A binder for the regulatory protein GemA faces a mixed surface. Leucine and isoleucine side chains on a target helix lie among arginines, asparagines and glutamines, with a loop nearby. The chemical problem is to cover the nonpolar atoms while leaving the polar groups with partners, whether protein or water. All structures and binding outcomes here are predictions, with no affinity measurements behind them.

Target sequence: MSRLLNKKANLIRLIHIAKQQVGMSEGEYRTLLATVSRGKTSSKDLTAEQLETVLRHMKAQGFEVSQSPSRAEEWQGFATQYDKLRDLWKKLYAEGKVRHNTDHALHSFCAKHGGETWRENGNIQSRLIERLKNWLSRD

Starting minibinder, 63 residues: MTEDEIDEIMDILDKALRRVQREMRRTGSRDPRLFRIERMLQIAIIRLWVELERLERERRRNQ

Modelled complex:
Amino acid sequence: MSRLLNKKANLIRLIHIAKQQVGMSEGEYRTLLATVSRGKTSSKDLTAEQLETVLRHMKAQGFEVSQSPSRAEEWQGFATQYDKLRDLWKKLYAEGKVRHNTDHALHSFCAKHGGETWRENGNIQSRLIERLKNWLSRD
Amino acid sequence: MTEDEIDEIMDILDKALRRVQREMRRTGSRDPRLFRIERMLQIAIIRLWVELERLERERRRNQ
Repeated sequence: MSRLLNKKANLIRLIHIAKQQVGMSEGEYRTLLATVSRGKTSSKDLTAEQLETVLRHMKAQGFEVSQSPSRAEEWQGFATQYDKLRDLWKKLYAEGKVRHNTDHALHSFCAKHGGETWRENGNIQSRLIERLKNWLSRD
Repeated sequence: MTEDEIDEIMDILDKALRRVQREMRRTGSRDPRLFRIERMLQIAIIRLWVELERLERERRRNQ
């Protein structure tokens, strides 16, 4: 009994982490819950088996449960994409297309167009990079 | 570490994660240090989940 309740709680914790990491909207999340449970929209109402199914769907969308080979590799990937964003932002500033060449201005732009989870989603980061490239080449 | 101890630590870490996420919402996610702290807490929770599954599987095999 206690182990089952703890298992469900831990699954819900992982699902909330996964939702944020894959960038799933609240509506997409509620739809996924309803689809798996045939109508339930609160994770607390799902069975442990249904919660495992939800987590499998999120893994298919890019949530990784395995321990990565290293945190250094994760940080290196982010740093590389961030450096590209900074370089593009600098070029946009030099061409007068953005008012401020600061990390604050870049971060505000990225959050506005990529969502608040943009730093933890490589696909969002790639789309932001392409967006800035297109902006720089426009005109 | 026992499965019960892991469950307790995961609960503590989840509460800390939610508090960090609340601060990030309040500040508009402008502090990259908070992003790093959130990521570290998420990784810790995930690693404990993996260990918990391993211990549960090992216990079931010994029964």

The binder's helix 1 faces target Arg3, Asn6, Asn10 and Arg13, while helix 2 covers target Leu11, Leu14 and Ile17 and reaches the loop. Each variant is made from, and compared with, the template, meaning the best design so far. Substitutions always refer to the binder.

## Variant 1

Q: What does the charge reversal p.Arg47Glu do in helix 2?

A: Predicted affinity is essentially unchanged, and the template stays. Glutamate lies against target Gln67 as arginine did, which suggests that this contact does not depend on the sign of the charge.

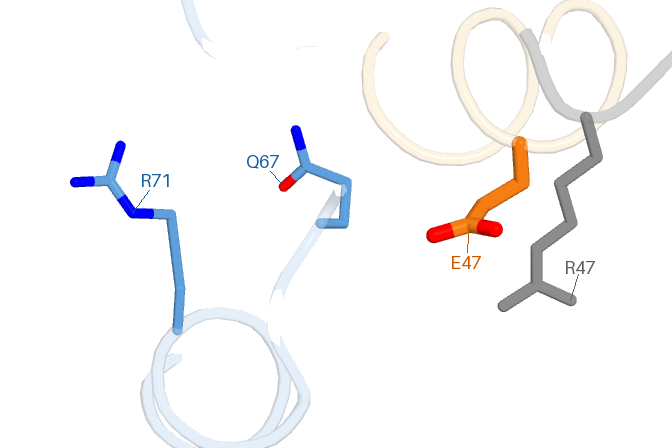
Close-up of p.Arg47Glu, with the old side chain in gray, the new one in orange, and target Gln67 and Arg71 in blue. Dashes in these pictures mark polar contacts in a single prediction; the text follows the consensus of the predictions, so the two can differ.

## Variant 2

Q: What if p.Arg47Gly removes that side chain?

A: Again predicted affinity holds steady, and the template is retained. The contact with target Gln67 disappears and the binder shifts, so its Arg47 appears to contribute little.

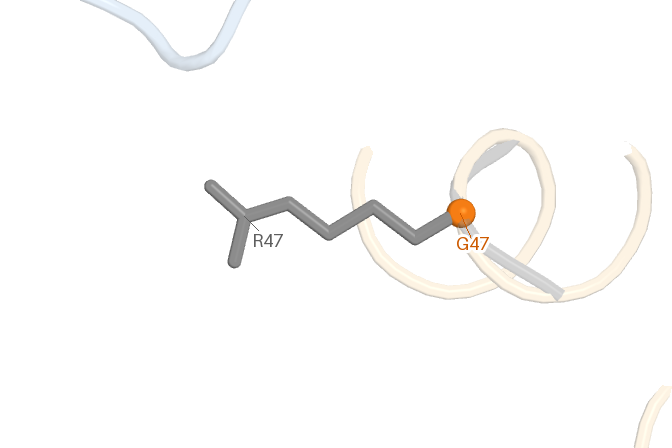
Close-up of p.Arg47Gly, with the old binder overlaid on the new pose and no target residue near enough to draw.

## Variant 3

Q: How do p.Gln42Arg and p.Arg59Asn, both in helix 2, fare together?

A: They decrease predicted affinity and are dropped. Binder Gln42 rested on target Ile17 and hydrogen-bonded to target Gln20 and Gln21, while binder Arg59 sat near the like charge of target Arg3. The variant cannot be placed reliably, so its contacts are unknown. Losing the glutamine may outweigh any relief of repulsion.

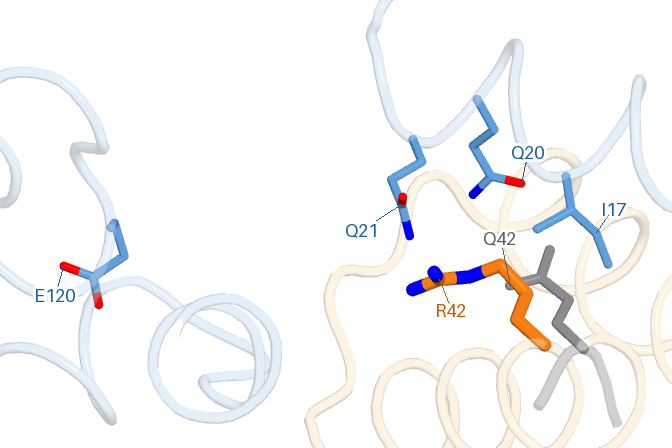
Position of p.Gln42Arg, with target Ile17, Gln20, Gln21 and Glu120.

## Variant 4

Q: What follows from p.Arg39Ile with p.Ile45Leu in helix 2?

A: Predicted affinity decreases sharply, so neither is kept. Binder Arg39 had no stable partner, and binder Ile45 touched target Ile17. With no dependable model of the new complex, contacts cannot explain the loss or assign it to either substitution.

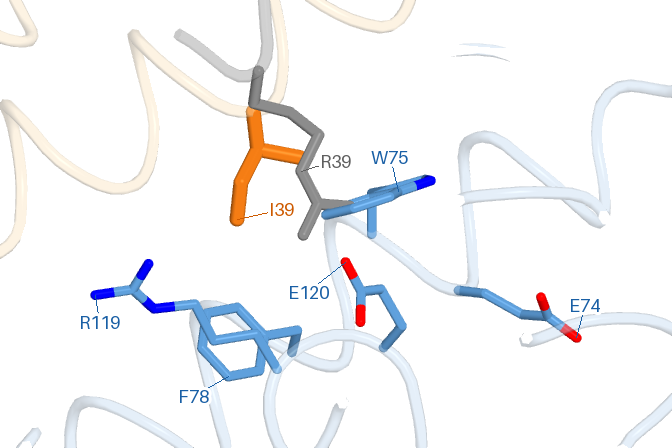
View of p.Arg39Ile with target Glu74, Trp75, Phe78, Arg119 and Glu120.

## Variant 5

Q: In helix 1, what is the effect of p.Glu3Trp plus p.Asp11Arg?

A: Computed affinity stays about level, and the template stands. Glutamate only grazed target Arg3, whereas tryptophan leans on target Arg3 and Asn6. Binder position 11 still touches target Arg13 but loses the salt bridge. The binder shifts, bringing its Trp49 against target Val65. Gains and losses may cancel.

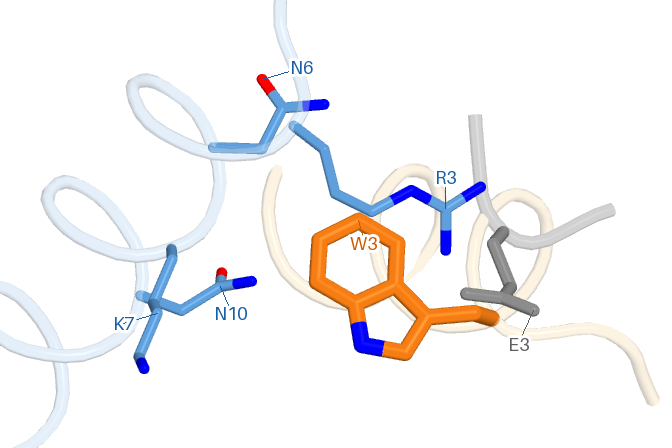
Close-up of p.Glu3Trp beside target Arg3, Asn6, Lys7 and Asn10.

## Variant 6

Q: What happens with p.Gln42Asn and p.Glu56Leu in helix 2?

A: The pair decreases predicted affinity and is set aside. Binder Glu56 only brushed target Lys7. Asparagine, one carbon shorter than glutamine, might fail to reach target Gln20 and Gln21, but the variant's placement is too uncertain to tell.

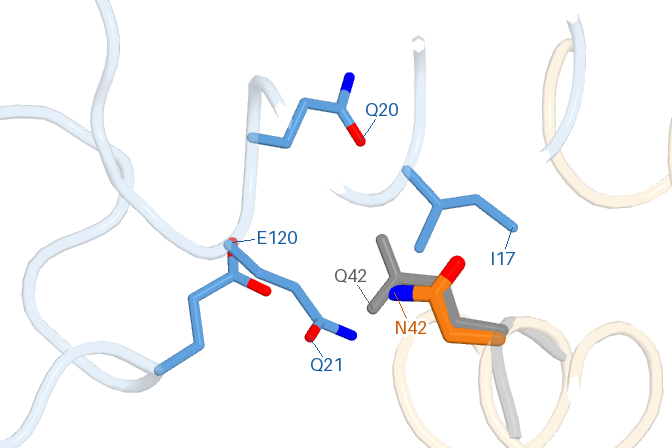
The p.Gln42Asn variant overlaid on the earlier pose, with target Ile17, Gln20, Gln21 and Glu120.

## Variant 7

Q: What comes of p.Asp7Asn, an acid-to-amide change in helix 1?

A: Predicted affinity increases greatly, and this becomes the template. Aspartate formed a salt bridge with target Arg3 and hydrogen bonds to target Asn6 and Asn10. Asparagine still lies against Asn6 but retains only the bond to Asn10. The binder resettles, and its Glu38 gains a hydrogen bond to target Gln20.

The local contacts alone do not explain the gain. A neutral amide may be cheaper to withdraw from water than a carboxylate, and the adjusted pose may help.

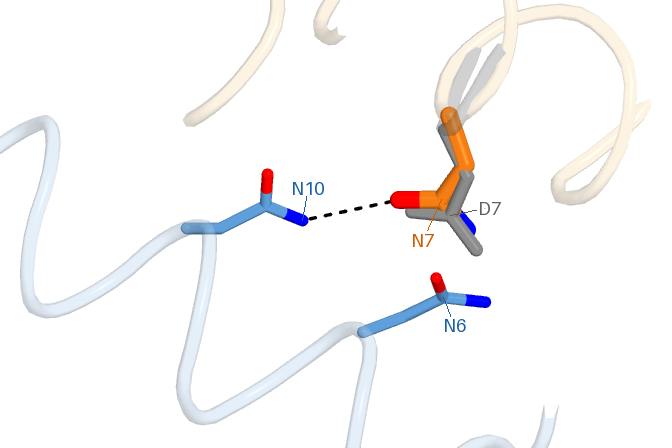
View of p.Asp7Asn with target Asn6 and Asn10, the old binder overlaid on the new pose.

## Variant 8

Q: How does this template respond to p.Gln42Met in helix 2?

A: Its predicted affinity decreases, so glutamine stays. Methionine touches target Ile17 and Gln20 but loses the hydrogen bond to the latter, suggesting that the amide matters. The binder also moves: its Pro32 meets target Asp103, its Glu56 pairs with target Lys7, and its Arg36 approaches the like charge of target Arg86.

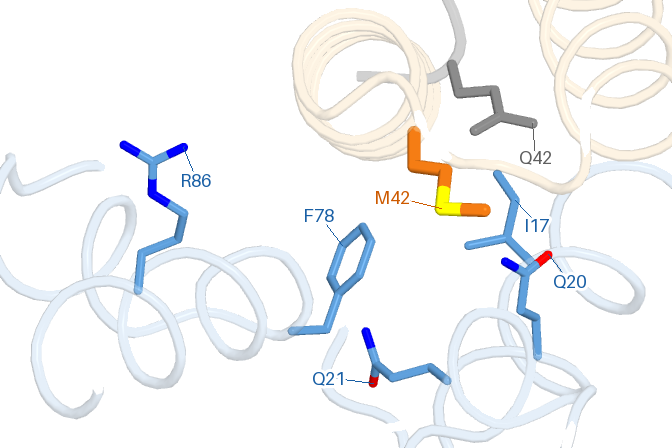
Close-up of p.Gln42Met among target Ile17, Gln20, Gln21, Phe78 and Arg86.

## Variant 9

Q: One turn along helix 2, what does p.Ile46Arg do?

A: It decreases modelled affinity and is not kept. Isoleucine nestled against target Ile17, Phe63 and Val65. Of these, arginine retains only Phe63, while reaching target Trp75 and hydrogen-bonding to the backbone of target Glu64. The shifted binder adds contacts elsewhere, including a salt bridge to target Lys7, but these apparently cannot replace the nonpolar fit.

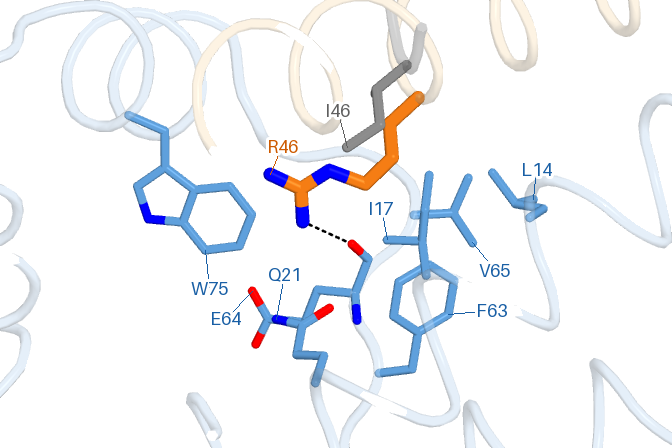
View of p.Ile46Arg with target Ile17, Phe63, Glu64, Val65 and Trp75.

## Variant 10

Q: What results from p.Asn7His in helix 1 with p.Arg57Gln in helix 2?

A: A large decrease in predicted affinity follows, and both are discarded. Histidine keeps the hydrogen bond to target Asn10 and adds another to target Asn6, while binder position 57 has no lasting contact before or after. The pose changes somewhat, with binder Pro32 meeting target Tyr82 and binder Arg36 pairing with target Asp83. These added contacts leave the loss unexplained, although the ring may fit less well than an amide.

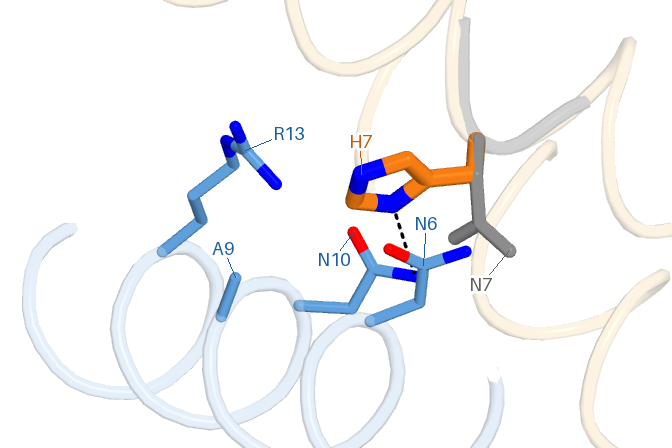
View of p.Asn7His with target Asn6, Ala9, Asn10 and Arg13, the old binder overlaid on the new pose.

## Variant 11

Q: What is the effect of p.Met10Ser in helix 1?

A: Predicted affinity decreases, and methionine remains. Its long side chain lay against target Asn10, whereas serine scarcely reaches target Asn10 and Arg13. As the binder shifts, its Ile46 meets target Leu14 but its Glu38 loses the bond to target Gln20. Methionine's bulk probably helps seat the helix.

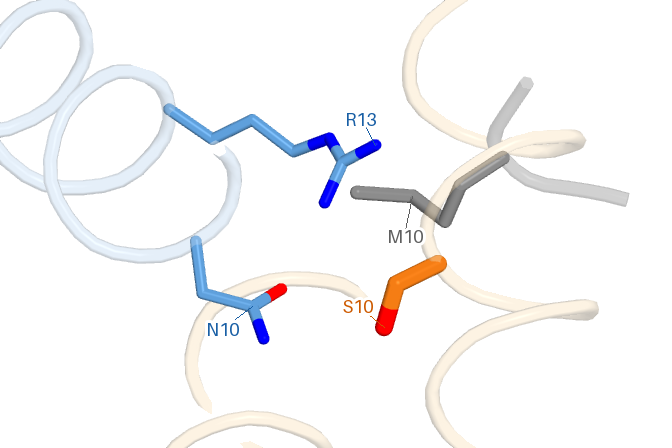
Close-up of p.Met10Ser near target Asn10 and Arg13.

## Variant 12

Q: How does p.Asn7Tyr fare in helix 1?

A: Computed affinity decreases steeply, leaving the template as it is. Tyrosine contacts target Asn6 and Asn10, but the hydrogen bond to Asn10 is gone and the binder moves. Aromatic surface seems a poor replacement for the compact amide.

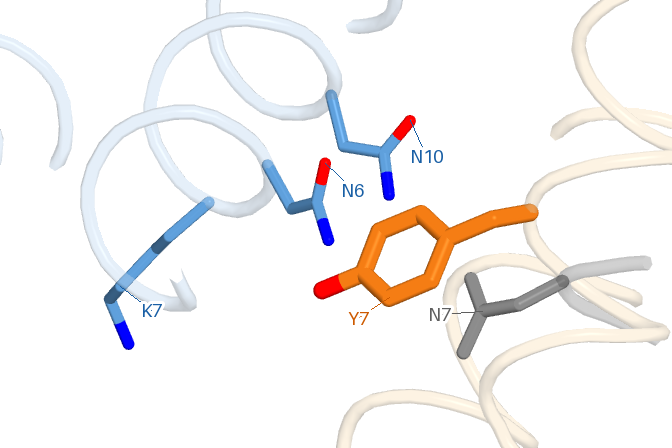
Close-up of p.Asn7Tyr beside target Asn6, Lys7 and Asn10.

## Variant 13

Q: What do p.Glu38Arg and p.Ile46Leu do together in helix 2?

A: They increase predicted affinity, and both enter the template. Arginine rests against target Gln20, where glutamate made a hydrogen bond. Leucine keeps target Ile17 and Phe63, exchanging target Val65 for Leu14 and Gln67.

In the adjusted pose, binder Arg39 bonds to the backbone of target Ser68 and forms a salt bridge with target Glu73, while binder Met40 meets target Pro69. Wider engagement of the loop plausibly helps, though neither substitution can be credited alone.

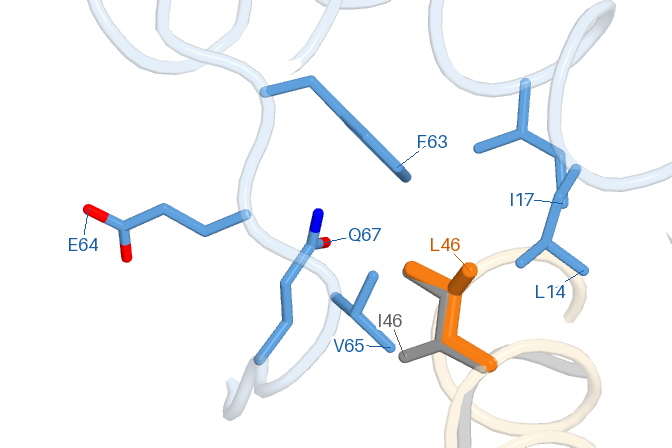
View of p.Ile46Leu with target Leu14, Ile17, Phe63, Val65 and Gln67, the old binder overlaid on the new pose.

## Variant 14

Q: What follows from p.Ile37Arg in helix 2?

A: Predicted affinity increases, making this the template. Neither side chain holds a contact with the target. Elsewhere, binder Leu17 leaves target Ile17, and binder Arg47 loses a hydrogen bond to the backbone of target Gln67. The contacts do not account for the gain, though arginine may better suit a position that could face water.

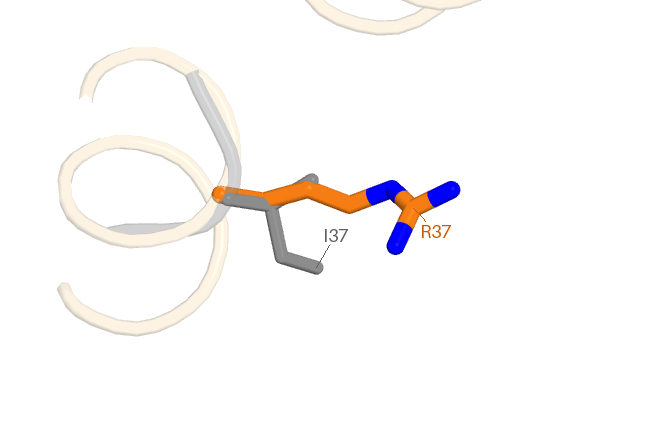
Close-up of p.Ile37Arg, with the old binder overlaid on the new pose and no target residue within drawing range.

## Variant 15

Q: Back in helix 1, what does p.Asn7Leu do?

A: It greatly decreases predicted affinity and is dropped. Leucine is close to asparagine in size, but its side chain cannot hydrogen-bond. The contacts with target Asn6 and Asn10 vanish, and the binder adopts a different pose. Taken with aspartate, histidine and tyrosine, this suggests that the position favors a side chain that is small, neutral and polar at once.

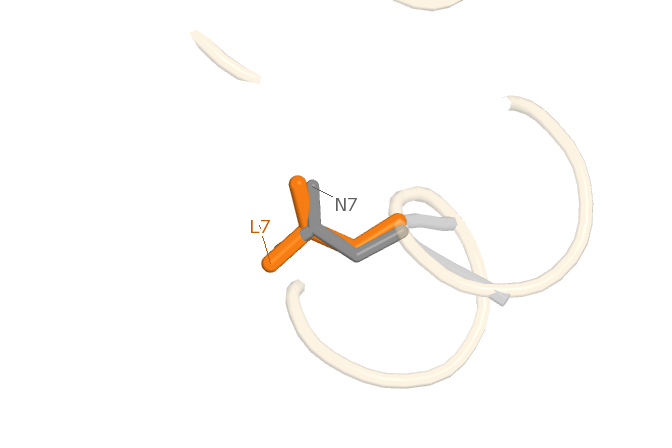
Close-up of p.Asn7Leu, with the old binder overlaid on the new pose and no target residue near enough to show.

## Variant 16

Q: How do p.Arg33Glu and p.Arg47Phe in helix 2 affect the design?

A: Modelled affinity decreases, so neither is carried forward. Binder Arg33 skimmed target Asp83, and binder Arg47 skimmed target Gln67, Ser68 and Pro69. Their replacements find no stable partners. The shifted binder gains contacts with target Trp75 and Lys7, but its Arg39 loses the salt bridge to target Glu73 and its Ile43 leaves target Gln67. These indirect losses may be the cause.

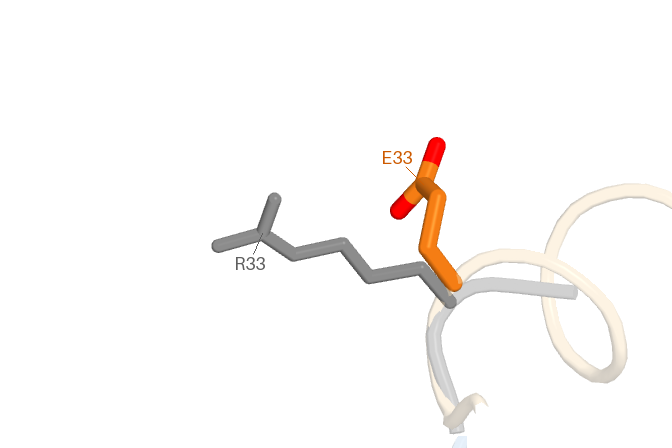
View of p.Arg33Glu, with the old binder overlaid on the new pose and no target residue close enough to appear.

## Variant 17

Q: What comes of p.Ile43Asn with p.Trp49Phe in helix 2?

A: The decrease in predicted affinity is large, and the template stands. Phenylalanine touches target Asn10, Leu11 and Leu14, as tryptophan did. Isoleucine lay along target Gln67, Ser68 and Pro69, whereas asparagine just grazes Gln67. With the binder displaced, its Arg39 also loses target Gln67 and Glu73. A looser hold on the loop is a plausible reason, but the smaller aromatic ring could contribute too.

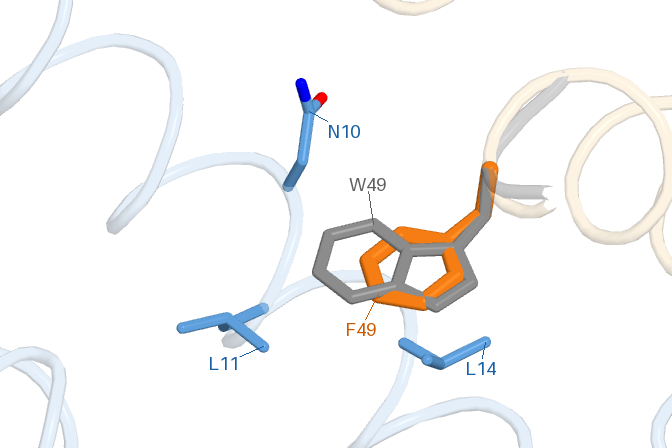
View of p.Trp49Phe with target Asn10, Leu11 and Leu14, the old binder overlaid on the new pose.

## Variant 18

Q: What is the effect of p.Arg36Val in helix 2?

A: Predicted affinity is much the same, and the substitution is not adopted. Valine preserves arginine's contact with target Gln76 and also touches target Glu73, so the positive charge seems dispensable here.

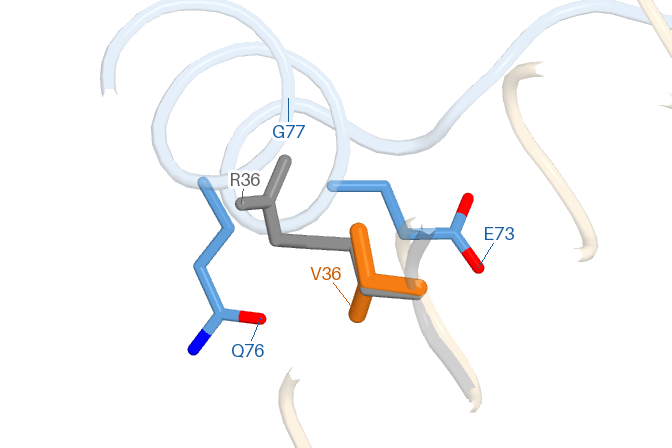
Close-up of p.Arg36Val beside target Glu73, Gln76 and Gly77.

## The resulting design

The best design is variant 14, which carries p.Asp7Asn, p.Ile37Arg, p.Glu38Arg and p.Ile46Leu. Its predicted affinity is far above that of the starting binder, and its interface is modelled with confidence.

Final sequence: MTEDEINEIMDILDKALRRVQREMRRTGSRDPRLFRRRRMLQIAILRLWVELERLERERRRNQ

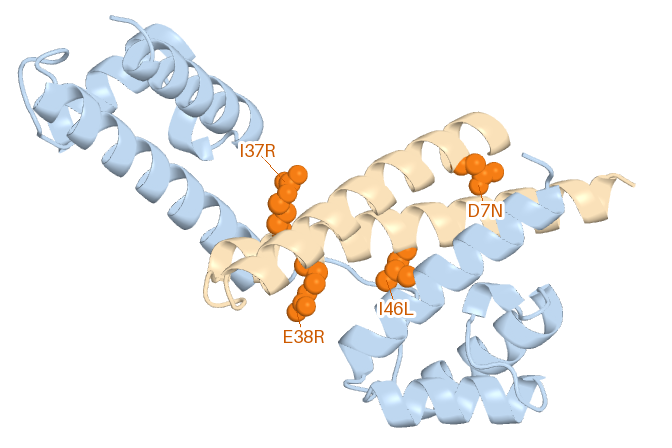
The whole final complex, with the target in pale blue, the binder in pale orange, and side chains that differ from the start as orange spheres.

## What GemA asks of a binder

On helix 1, the predictions most clearly favor a small, neutral amide at binder position 7, hydrogen-bonded to target Asn10. They also prefer methionine to serine at binder position 10. Binder Glu3 pairs with target Arg3, and binder Asp11 and Asp14 with target Arg13, although replacing the first two acids together is tolerated.

On helix 2, the favored design covers the nonpolar patch of target Leu11, Leu14, Ile17 and Phe63 with binder Ile45, Leu46 and Trp49. At its edge, binder Gln42 offers an amide long enough to reach target Gln20 and Gln21. Binder Met40 and Ile43 lay nonpolar surface against the target loop, and binder Arg39 links that loop to target Glu73. Arginine is also favored at binder position 37, without direct contact, and at 38, where it is tested only alongside Leu46. Binder position 36 tolerates valine, and 47 tolerates glutamate or glycine in the starting design.

The predictions argue against an acid, a ring or leucine at binder position 7, against replacing binder Gln42, and against arginine at binder position 46. The paired substitutions tried at binder positions 39 and 45, 43 and 49, and 33 and 47 are also best avoided, although the responsible member of each pair is unresolved.